Antibody Fv design against the Srms SH2 domain

The target was the SH2 domain of the mouse tyrosine-protein kinase Srms.

Target sequence: WYFSGISRAQAQQLLLSPANAPGAFLIRPSESSIGGYSLSVRAQAKVCHYRICMAPSGSLYLQEGQLFPSLDALLAYYKTNWKLIQNPLLQPC

Starting Fv, numbered sequentially along each chain: VH: EVQLQQSGPELVKPGASVKMSCKASGYTFTYDAVNWVKQSHGKSLEWIGRINTGSGKIFYNQKFKGKATLTVDKSSRTAHMELRSLTSADSALYFCVREILLTEDGMIYWGQGTTVTVSS VL: DILLTQSPAILSVSPGERVSFSCRASQSVYDNLHWYQQRTNGSPRLVIKYASELASGIPSRFSGSGSGTDFTLSINSVESEDIADYYCQQAYGLPYTFGGGTKLEIK

A model of the two together, with the target as the first chain:
């Protein structure tokens, strides 16, 4: 699910491909100066992009107050608790 | 419907302070940020700073450190900006802007602006 | 701070003409470049996000292109409702910065 050499636009094109269905997802590095990651999720007819922030401790989060030690832990949590992102994480791209 | 309702125009004297408000409705106030933007005489836009409305974390444009103070009142879903030691250079239109932090959608929802006029 | 330079300062075109707005960044912002429309006495309105993505509710005659340092906003067939000032804005890093704007006029 991790794509190190992919842009936001490329992730969007890839997830909108007929080979993918709603719930397909990937994680990519953020292209912002702050760093971090982006979680890109295929919805019905579009791709939603979520900011994965890094706290000073090195912990990761989508929402302040809910910290994770790794991308794997973050994904595992939101696969079962996807109300915040309003898109299920069903399968890796 | 997302709305940012800003306080009315301010006519103030040099050296005074002014505090303006930005009341949010139609979204979960504590999940996002409020940005403040200065527009001088209908032209250049300058970013003043951003306050995370949940955590209270603030980033200031260095140019506005000491000039602007950003605060939030979560219970009233209102962000505030105070400008100190006003001069004629502070006469401008000031916008509050909702920035969605969860997604990459950014600064979409702008208030109507608050006009500050500094004159003696 | 990342400087955004918009040119020209004024575009004067006839209805139905194609028009292009230029924005140059002093360093790469990747695709973190947004375009806003501001009509007289109005608030800025997002037109294009991430260099090329049409914002919700914006007519398809608007388009954006570019990446890195050079960006273009285009209107294929200008309509009278498009009379406004247009600003680019980078969200690559803090402080966020805006271009100086380009005024669109109809001859």
């Amino acid at each position: 699910w991790y794509f190190s050499g992919i842009s936001r636009a490329q992730a969007q094109q890839l997830l909108l491909s007929p080979a993918n269905a709603p719930g397909a997802f990937l994680i990519r590095p953020s292209e912002s100066s702050i760093g971090g990651y982006s979680l890109s999720v295929r919805a019905q007819a579009k791709v939603c992009h979520y900011r994965i922030c890094m706290a000073p401790s090195g912990s990761l989060y989508l929402q302040e107050g809910q910290l994770f030690p790794s991308l794997d832990a973050l994904l595992a949590y939101y696969k079962t608790n996807w109300k915040l992102i309003q898109n299920p994480l069903l399968q890796p791209c | 419907e997302v709305q940012l309702q800003q306080s009315g125009p301010e006519l103030v004297k040099p050296g005074a302070s002014v505090k303006m408000s930005c009341k949010a409705s139609g979204y979960t106030f504590t999940y996002d940020a409020v940005n403040w933007v200065k527009q001088s005489h209908g032209k250049s836009l300058e970013w003043i700073g951003r306050i995370n409305t949940g955590s209270g974390k603030i980033f200031y444009n260095q140019k506005f450190k000491g000039k602007a103070t950003l605060t939030v009142d979560k219970s009233s879903r209102t962000a505030h900006m105070e400008l100190r030691s006003l001069t004629s250079a502070d006469s401008a239109l000031y916008f509050c802007v909702r920035e969605i932090l969860l997604t990459e959608d950014g600064m979409i929802y702008w208030g109507q602006g608050t006009t500050v006029t500094v004159s003696s | 701070d990342i400087l955004l330079t918009q040119s020209p300062a004024i575009l004067s075109v006839s209805p139905g003409e194609r028009v292009s707005f230029s924005c140059r960044a002093s360093q790469s912002v990747y695709d973190n470049l947004h375009w806003y429309q501001q009509r007289t006495n109005g608030s800025p309105r997002l037109v294009i996000k991430y260099a090329s993505e049409l914002a919700s509710g914006i007519p398809s005659r608007f388009s954006g292109s570019g990446s890195g340092t050079d960006f273009t906003l285009s209107i294929n067939s200008v309509e009278s409702e498009d009379i406004a000032d247009y600003y680019c804005q980078q969200a690559y890093g803090l402080p966020y910065t805006f271009g100086g704007g380009t005024k669109l006029e109809i001859k």

All structures and binding outcomes described here were computed, not measured.

The first variant was heavy E104A + light E53Y. Heavy Glu104, in CDR-H3, formed salt bridges with target Arg8 and Arg28, hydrogen-bonded to target Ser38, and met target His49 through backbone pairing and packing. Light Glu53 also paired with target Arg8. With these mutations, the binder was predicted to fall far short of the template (the best design so far, here the starting Fv). No reliable complex emerged, perhaps because both acids facing a basic patch had been removed.

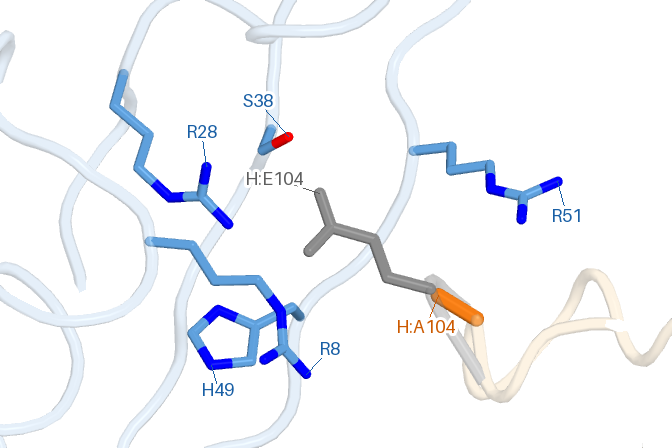
Heavy E104A laid onto the template's pose, with the old side chain gray, the new one orange, and target Arg8, Arg28, Ser38, His49 and Arg51 blue. In every panel, a dashed line is a polar contact in that particular model; some don't hold up in repeat predictions, and the text doesn't count them.

In heavy T103V + light G93N, the original threonine lay against target Tyr50 and made a backbone hydrogen bond to target Arg51, while the glycine grazed target Ser33. Following these mutations, the binder was predicted to bind less tightly. Heavy Val103 kept the threonine's contacts and light Asn93 hydrogen-bonded to target Ser33, so the contacts did not explain the decline.

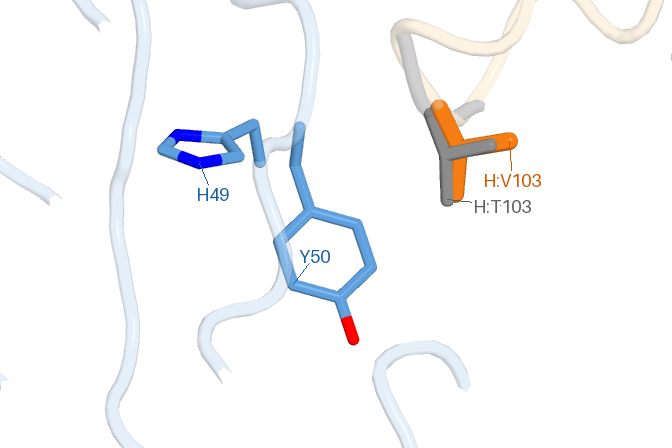
Heavy T103V beside target His49 and Tyr50.

Heavy L102Y changed a CDR-H3 leucine that nestled among target Tyr50, Leu62 and Leu84 and paired its backbone with target Arg51. Put simply, the modelled binder stuck about as well as before. The tyrosine kept the backbone bond and both leucine contacts but lost target Tyr50, while neighboring heavy residues gained backbone hydrogen bonds. The hydrophobic patch apparently accepted a ring without rewarding it.

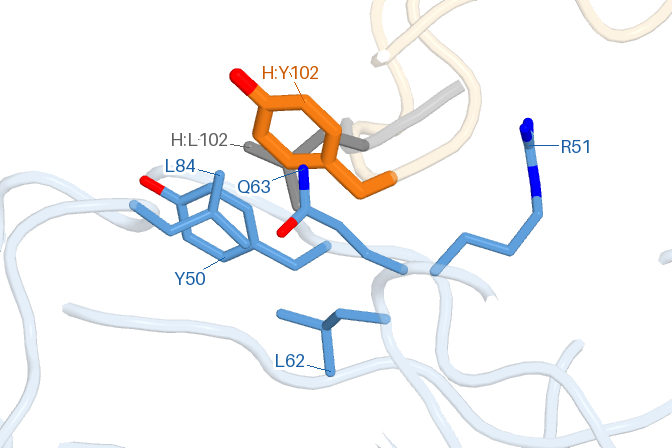
Heavy L102Y with target Tyr50, Arg51, Leu62, Gln63 and Leu84.

Light Y50D replaced a CDR-L2 tyrosine resting against Arg8, on a target helix. Its predicted effect on binding, judged against the template, was a large reduction. The variant could not be placed on the target with confidence. Although aspartate complements arginine in charge, it probably could not replace the broad surface of an aromatic ring.

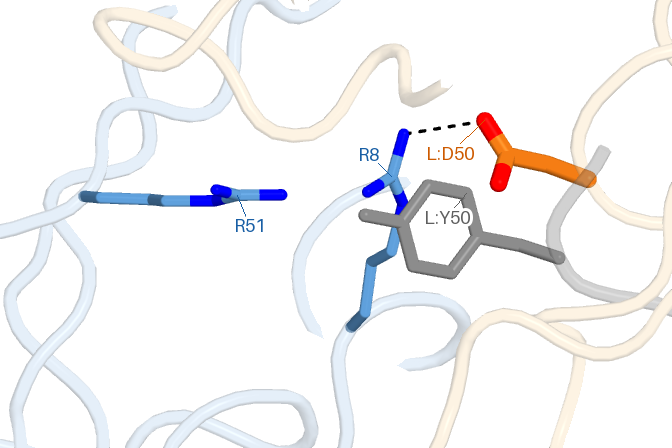
Light Y50D near target Arg8 and Arg51.

Heavy L101P + heavy E104A altered a leucine that only brushed target Arg51, along with the glutamate engaging target Arg8, Arg28, Ser38 and His49. These CDR-H3 mutations greatly weakened predicted binding, and no dependable pose was found. Proline may have distorted the loop, but both variants containing heavy Ala104 had now fared badly, suggesting that a methyl group was too little there. Neither tested it alone.

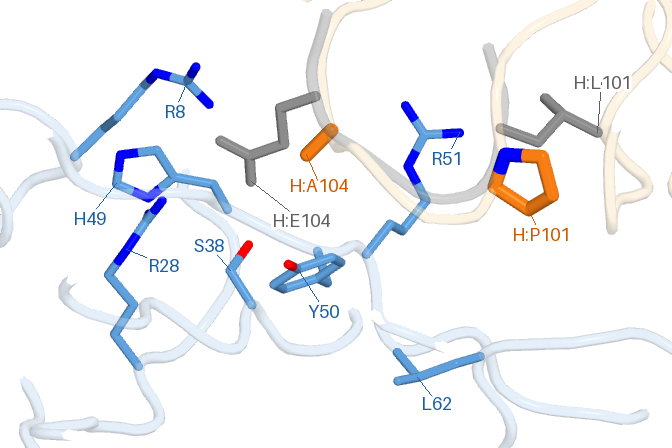
Heavy L101P + heavy E104A with target Arg8, Arg28, Ser38, His49, Tyr50, Arg51 and Leu62.

Next came heavy N52Y + light Y92N. The asparagine skimmed target Glu64, and the CDR-L3 tyrosine covered the target's Glu31–Ser33 loop, with backbone hydrogen bonds to Ser33. The pair was a large loss for predicted binding. Heavy Tyr52 leaned on target Glu64, but light Asn92 kept only faint contact with the loop and lost the hydrogen bonds. Removing the light-chain ring was a plausible cause, though it was not isolated.

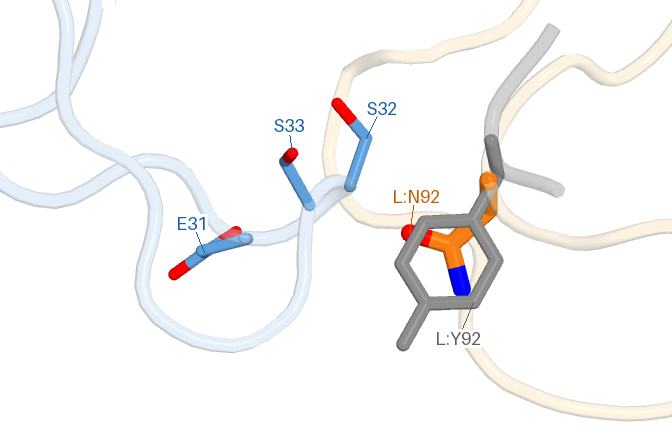
Light Y92N at target Glu31, Ser32 and Ser33.

Heavy T103Q + heavy E104D changed the threonine touching target Tyr50 and Arg51 and shortened the glutamate that reached target Arg8, Arg28 and Ser38. With both included, the binder was expected to underperform the template. Heavy Gln103 stayed against target Tyr50 but lost the backbone bond. Heavy Asp104 formed a salt bridge with target Arg51, giving up the original salt bridges and the bond to target Ser38. Keeping the charge apparently did not make up for the shorter reach.

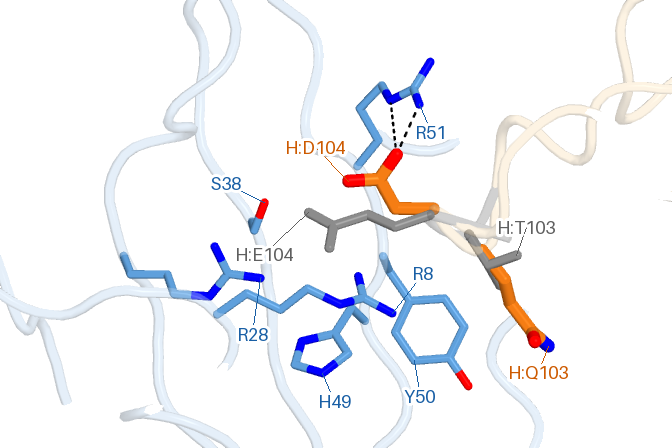
Heavy T103Q + heavy E104D among target Arg8, Arg28, Ser38, His49, Tyr50 and Arg51.

Heavy S55K + light Y50D replaced a CDR-H2 serine hydrogen-bonded to target Glu64 and the tyrosine against target Arg8. Following these mutations, the binder was predicted to bind far less tightly. Its position on the target was uncertain. Light Y50D had done the same alone, so little could be learned about the lysine.

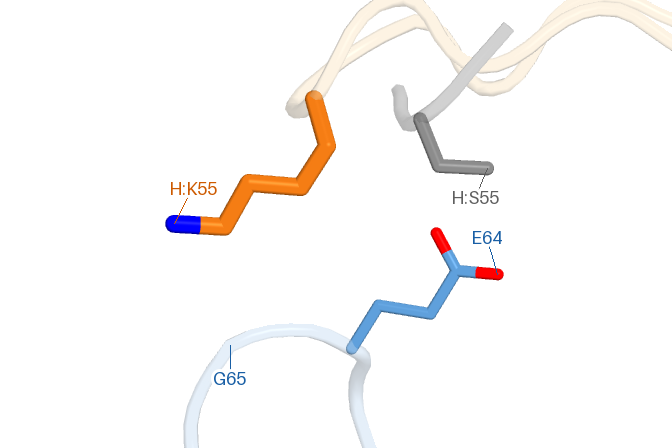
Heavy S55K beside target Glu64 and Gly65.

Heavy L102I swapped the leucine among target Tyr50, Leu62 and Leu84 for its isomer. This made the modelled binder stick less tightly. Isoleucine retained the backbone bond to target Arg51, but within the patch it touched only target Leu84. Branching close to the backbone probably suited this site less well, despite the similar hydrophobicity.

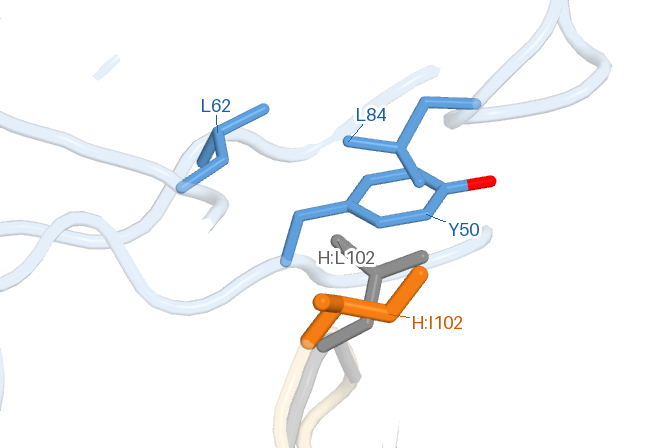
Heavy L102I with target Tyr50, Leu62 and Leu84.

Heavy N52H + light G93L changed residues in marginal contact with target Glu64 and Ser33, respectively. The predicted effect on binding was a reduction. Heavy His52 found no stable partner, and light Leu93 settled against target Ser33, while light Tyr30 lost its packing with target Glu31. Both replacements of light Gly93 had accompanied a decline, hinting that CDR-L3 preferred glycine's flexibility, though each came with another mutation.

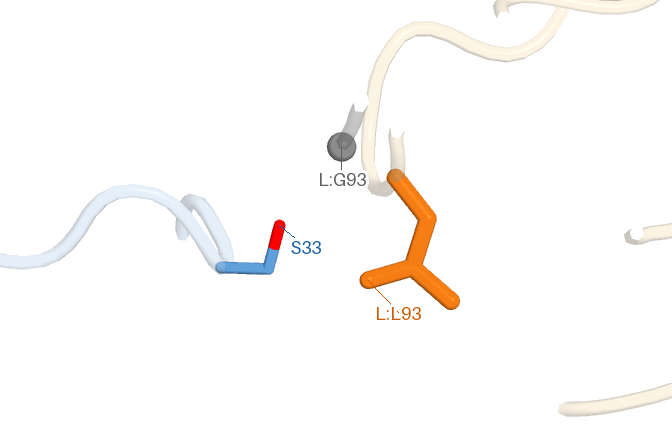
Light G93L next to target Ser33.

Heavy L102D put an acid in place of the leucine contacting target Tyr50, Leu62 and Leu84. This mutation sharply weakened predicted binding and left no trustworthy model of the complex. Burying a carboxylate among nonpolar side chains, with no compensating partner, was likely too costly.

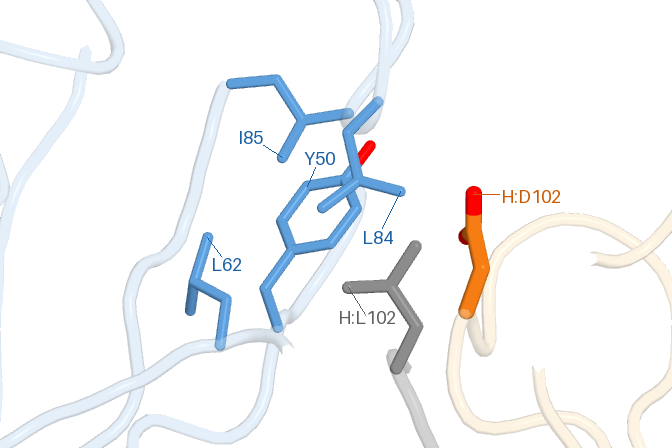
Heavy L102D laid onto the template's pose, with target Tyr50, Leu62, Leu84 and Ile85.

Heavy L102P + heavy I108G changed that same leucine and a CDR-H3 isoleucine with no lasting target contact. The pair was about neutral for predicted binding. Heavy Pro102 preserved contact with target Tyr50, Leu62 and Leu84 and the backbone bond to target Arg51, while heavy Gly108 stayed off the target. Heavy Thr103 lost its backbone bond, and heavy Glu104 gained contacts. A compact nonpolar ring seemed able to stand in for leucine.

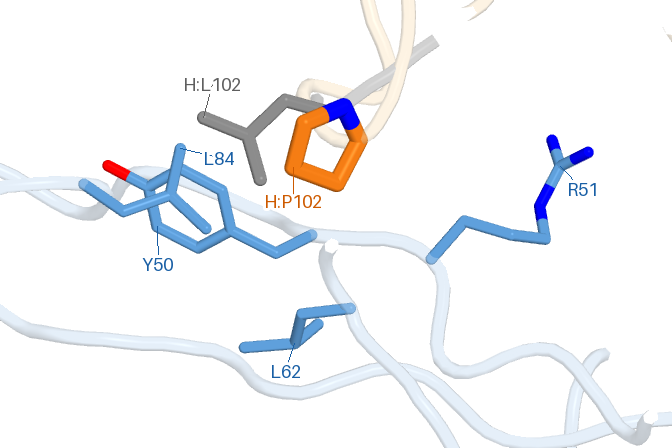
Heavy L102P with target Tyr50, Arg51, Leu62 and Leu84.

Heavy S55Y + light Y96F replaced the serine bonded to target Glu64 and a CDR-L3 tyrosine that made no consistent contact. With these included, the binder was predicted to outbind the template, and it became the new template. Heavy Tyr55 spread across target Ala55, Pro56, Tyr61 and Glu64 and hydrogen-bonded to the backbone of target Gly65. Light Phe96 and heavy Arg50 both met target Ile34, and heavy Asn52 bonded to target Tyr61. The added surface probably outweighed some lost packing along target Glu31–Ser33, though the mutations' shares could not be separated.

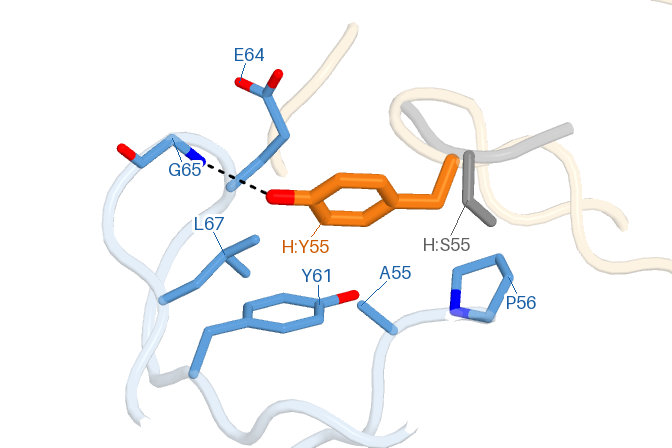
Heavy S55Y, with the old binder laid onto the new pose, among target Ala55, Pro56, Tyr61, Glu64, Gly65 and Leu67.

Light Y30S changed a CDR-L1 tyrosine that by then only glanced off target Glu31. Following this mutation, the binder was predicted to bind more tightly, and the serine was carried forward. It hydrogen-bonded to target Glu31, and light Asp31 gained a bond to the backbone of target Ala9, although light Leu94 lost one to target Ser33. A small hydroxyl side chain likely suited the glutamate better than an underused ring.

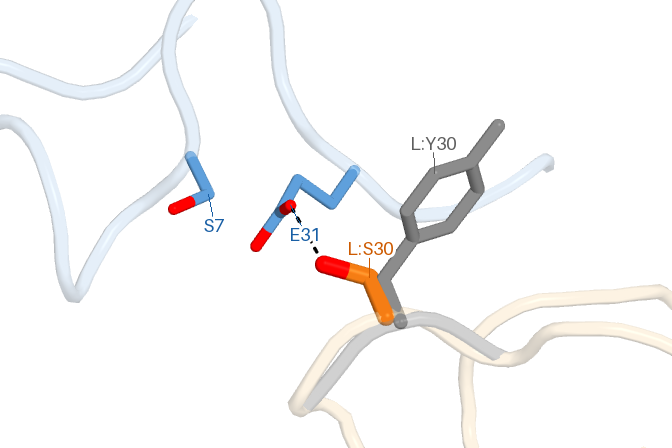
Light Y30S near target Ser7 and Glu31.

In heavy T30K + heavy L101Q, the original CDR-H1 threonine hydrogen-bonded to target Glu64, and the leucine lightly touched target Arg51, Cys53 and Tyr61. Together the mutations made the modelled binder stick less tightly. Heavy Lys30 made no persistent contact despite the nearby acid, and heavy Gln101 rested on target Cys53. Heavy Tyr31 and Asn52 also lost contacts with target Gln63 and Tyr61, so a loosened hold on that region may have outweighed new backbone bonds from CDR-H3.

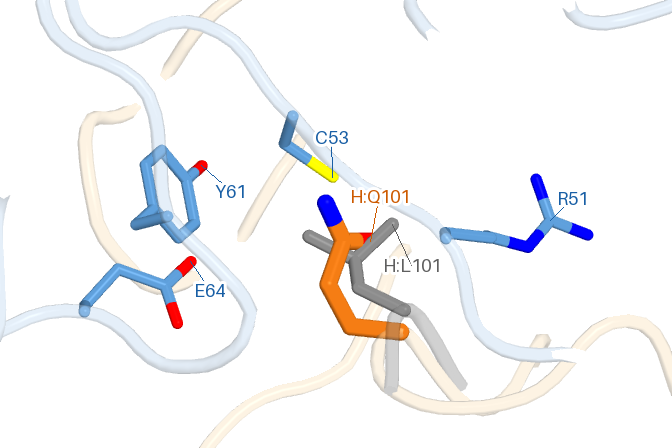
Heavy L101Q with target Arg51, Cys53, Tyr61 and Glu64.

Heavy L101I + heavy E104Y replaced the same loosely engaged leucine and the glutamate that paired with target Arg8 and Arg28 and contacted target Ser38 and His49. The predicted effect on binding was an improvement, and this variant became the template. Heavy Ile101 pressed against target Arg51. Heavy Tyr104 kept the hydrogen bond to target Ser38 and lay across the strand residues Ser38, His49, Tyr50 and Arg51. Its salt bridges were gone, as was the one between heavy Glu99 and target Arg51, but so was the repulsion between that arginine and heavy Arg50. The mutations were not separated, yet heavy position 104 seemed to need reach and a hydrogen-bonding tip more than a charge.

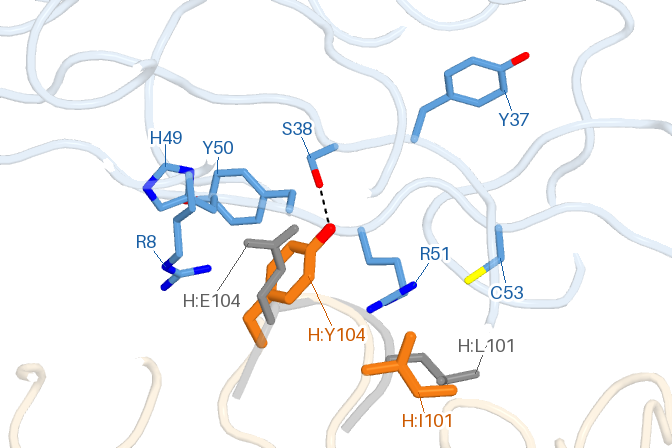
Heavy L101I + heavy E104Y with target Arg8, Tyr37, Ser38, His49, Tyr50, Arg51 and Cys53.

Heavy R50T shortened the CDR-H2 arginine lying against target Ile34. It was a large loss for predicted binding. Threonine did not reach the target, and heavy Thr30 and Asn52 lost their contacts with target Glu64 and Tyr61, despite a new salt bridge from heavy Lys74 to target Glu64. The long arginine probably both covered the isoleucine and helped seat the heavy chain.

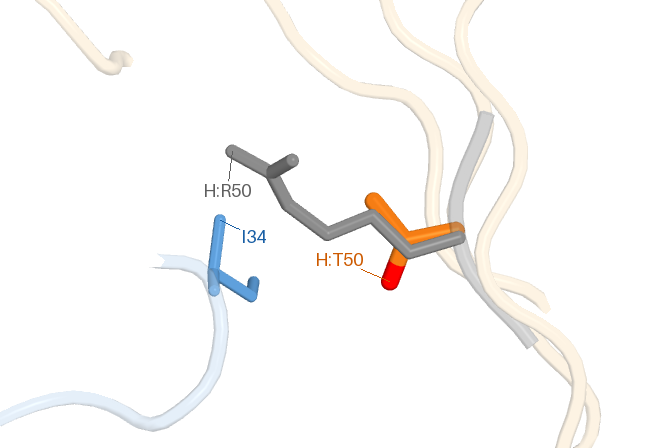
Heavy R50T beside target Ile34.

The best design carried heavy S55Y + heavy L101I + heavy E104Y + light Y30S + light Y96F. It had a confidently modelled interface and was predicted to bind far better than the starting Fv.

Final sequence: VH: EVQLQQSGPELVKPGASVKMSCKASGYTFTYDAVNWVKQSHGKSLEWIGRINTGYGKIFYNQKFKGKATLTVDKSSRTAHMELRSLTSADSALYFCVREIILTYDGMIYWGQGTTVTVSS VL: DILLTQSPAILSVSPGERVSFSCRASQSVSDNLHWYQQRTNGSPRLVIKYASELASGIPSRFSGSGSGTDFTLSINSVESEDIADYYCQQAYGLPFTFGGGTKLEIK

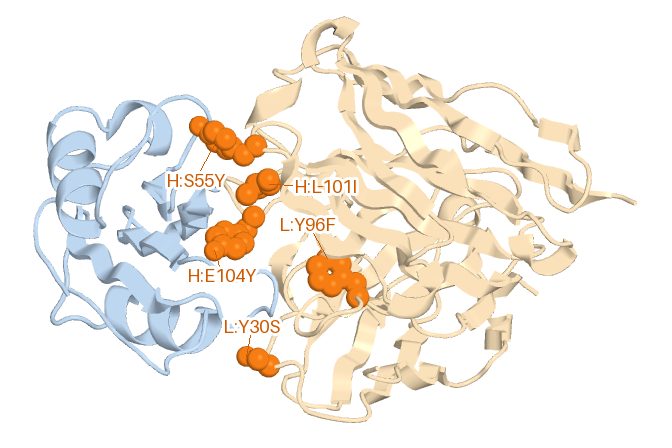
The final complex, with the target pale blue, the binder pale orange and side chains that differ from the start as orange spheres.

At the center of the interface, the predictions favored a CDR-H3 that paired its backbone with target Arg51 and covered the adjacent surface. Heavy 102 needed a suitably shaped hydrophobic side chain for target Tyr50, Leu62 and Leu84: leucine served, and tyrosine or proline was tolerated. The best design had tyrosine at heavy 104, reaching target Ser38, with isoleucine at heavy 101 and threonine at heavy 103.

Around that center, the predictions favored aromatic rings at light 50 against target Arg8, light 92 on the target's Glu31–Ser33 loop, and heavy 55 near target Pro56 and Tyr61. Heavy Arg50 and light Phe96 covered target Ile34, and light Glu53 kept its salt bridge to target Arg8. Small polar residues at light 30, heavy 30 and heavy 52 suited target Glu31, Glu64 and Tyr61, respectively.

The clearest things to avoid, each tested alone, were aspartate at light 50, aspartate or isoleucine at heavy 102, and threonine at heavy 50. Paired mutations also argued against short side chains at heavy 104 and against replacing light Tyr92 or Gly93. Overall, the predictions favored close packing and well-placed hydrogen bonds over simply setting an opposite charge beside a charged target residue.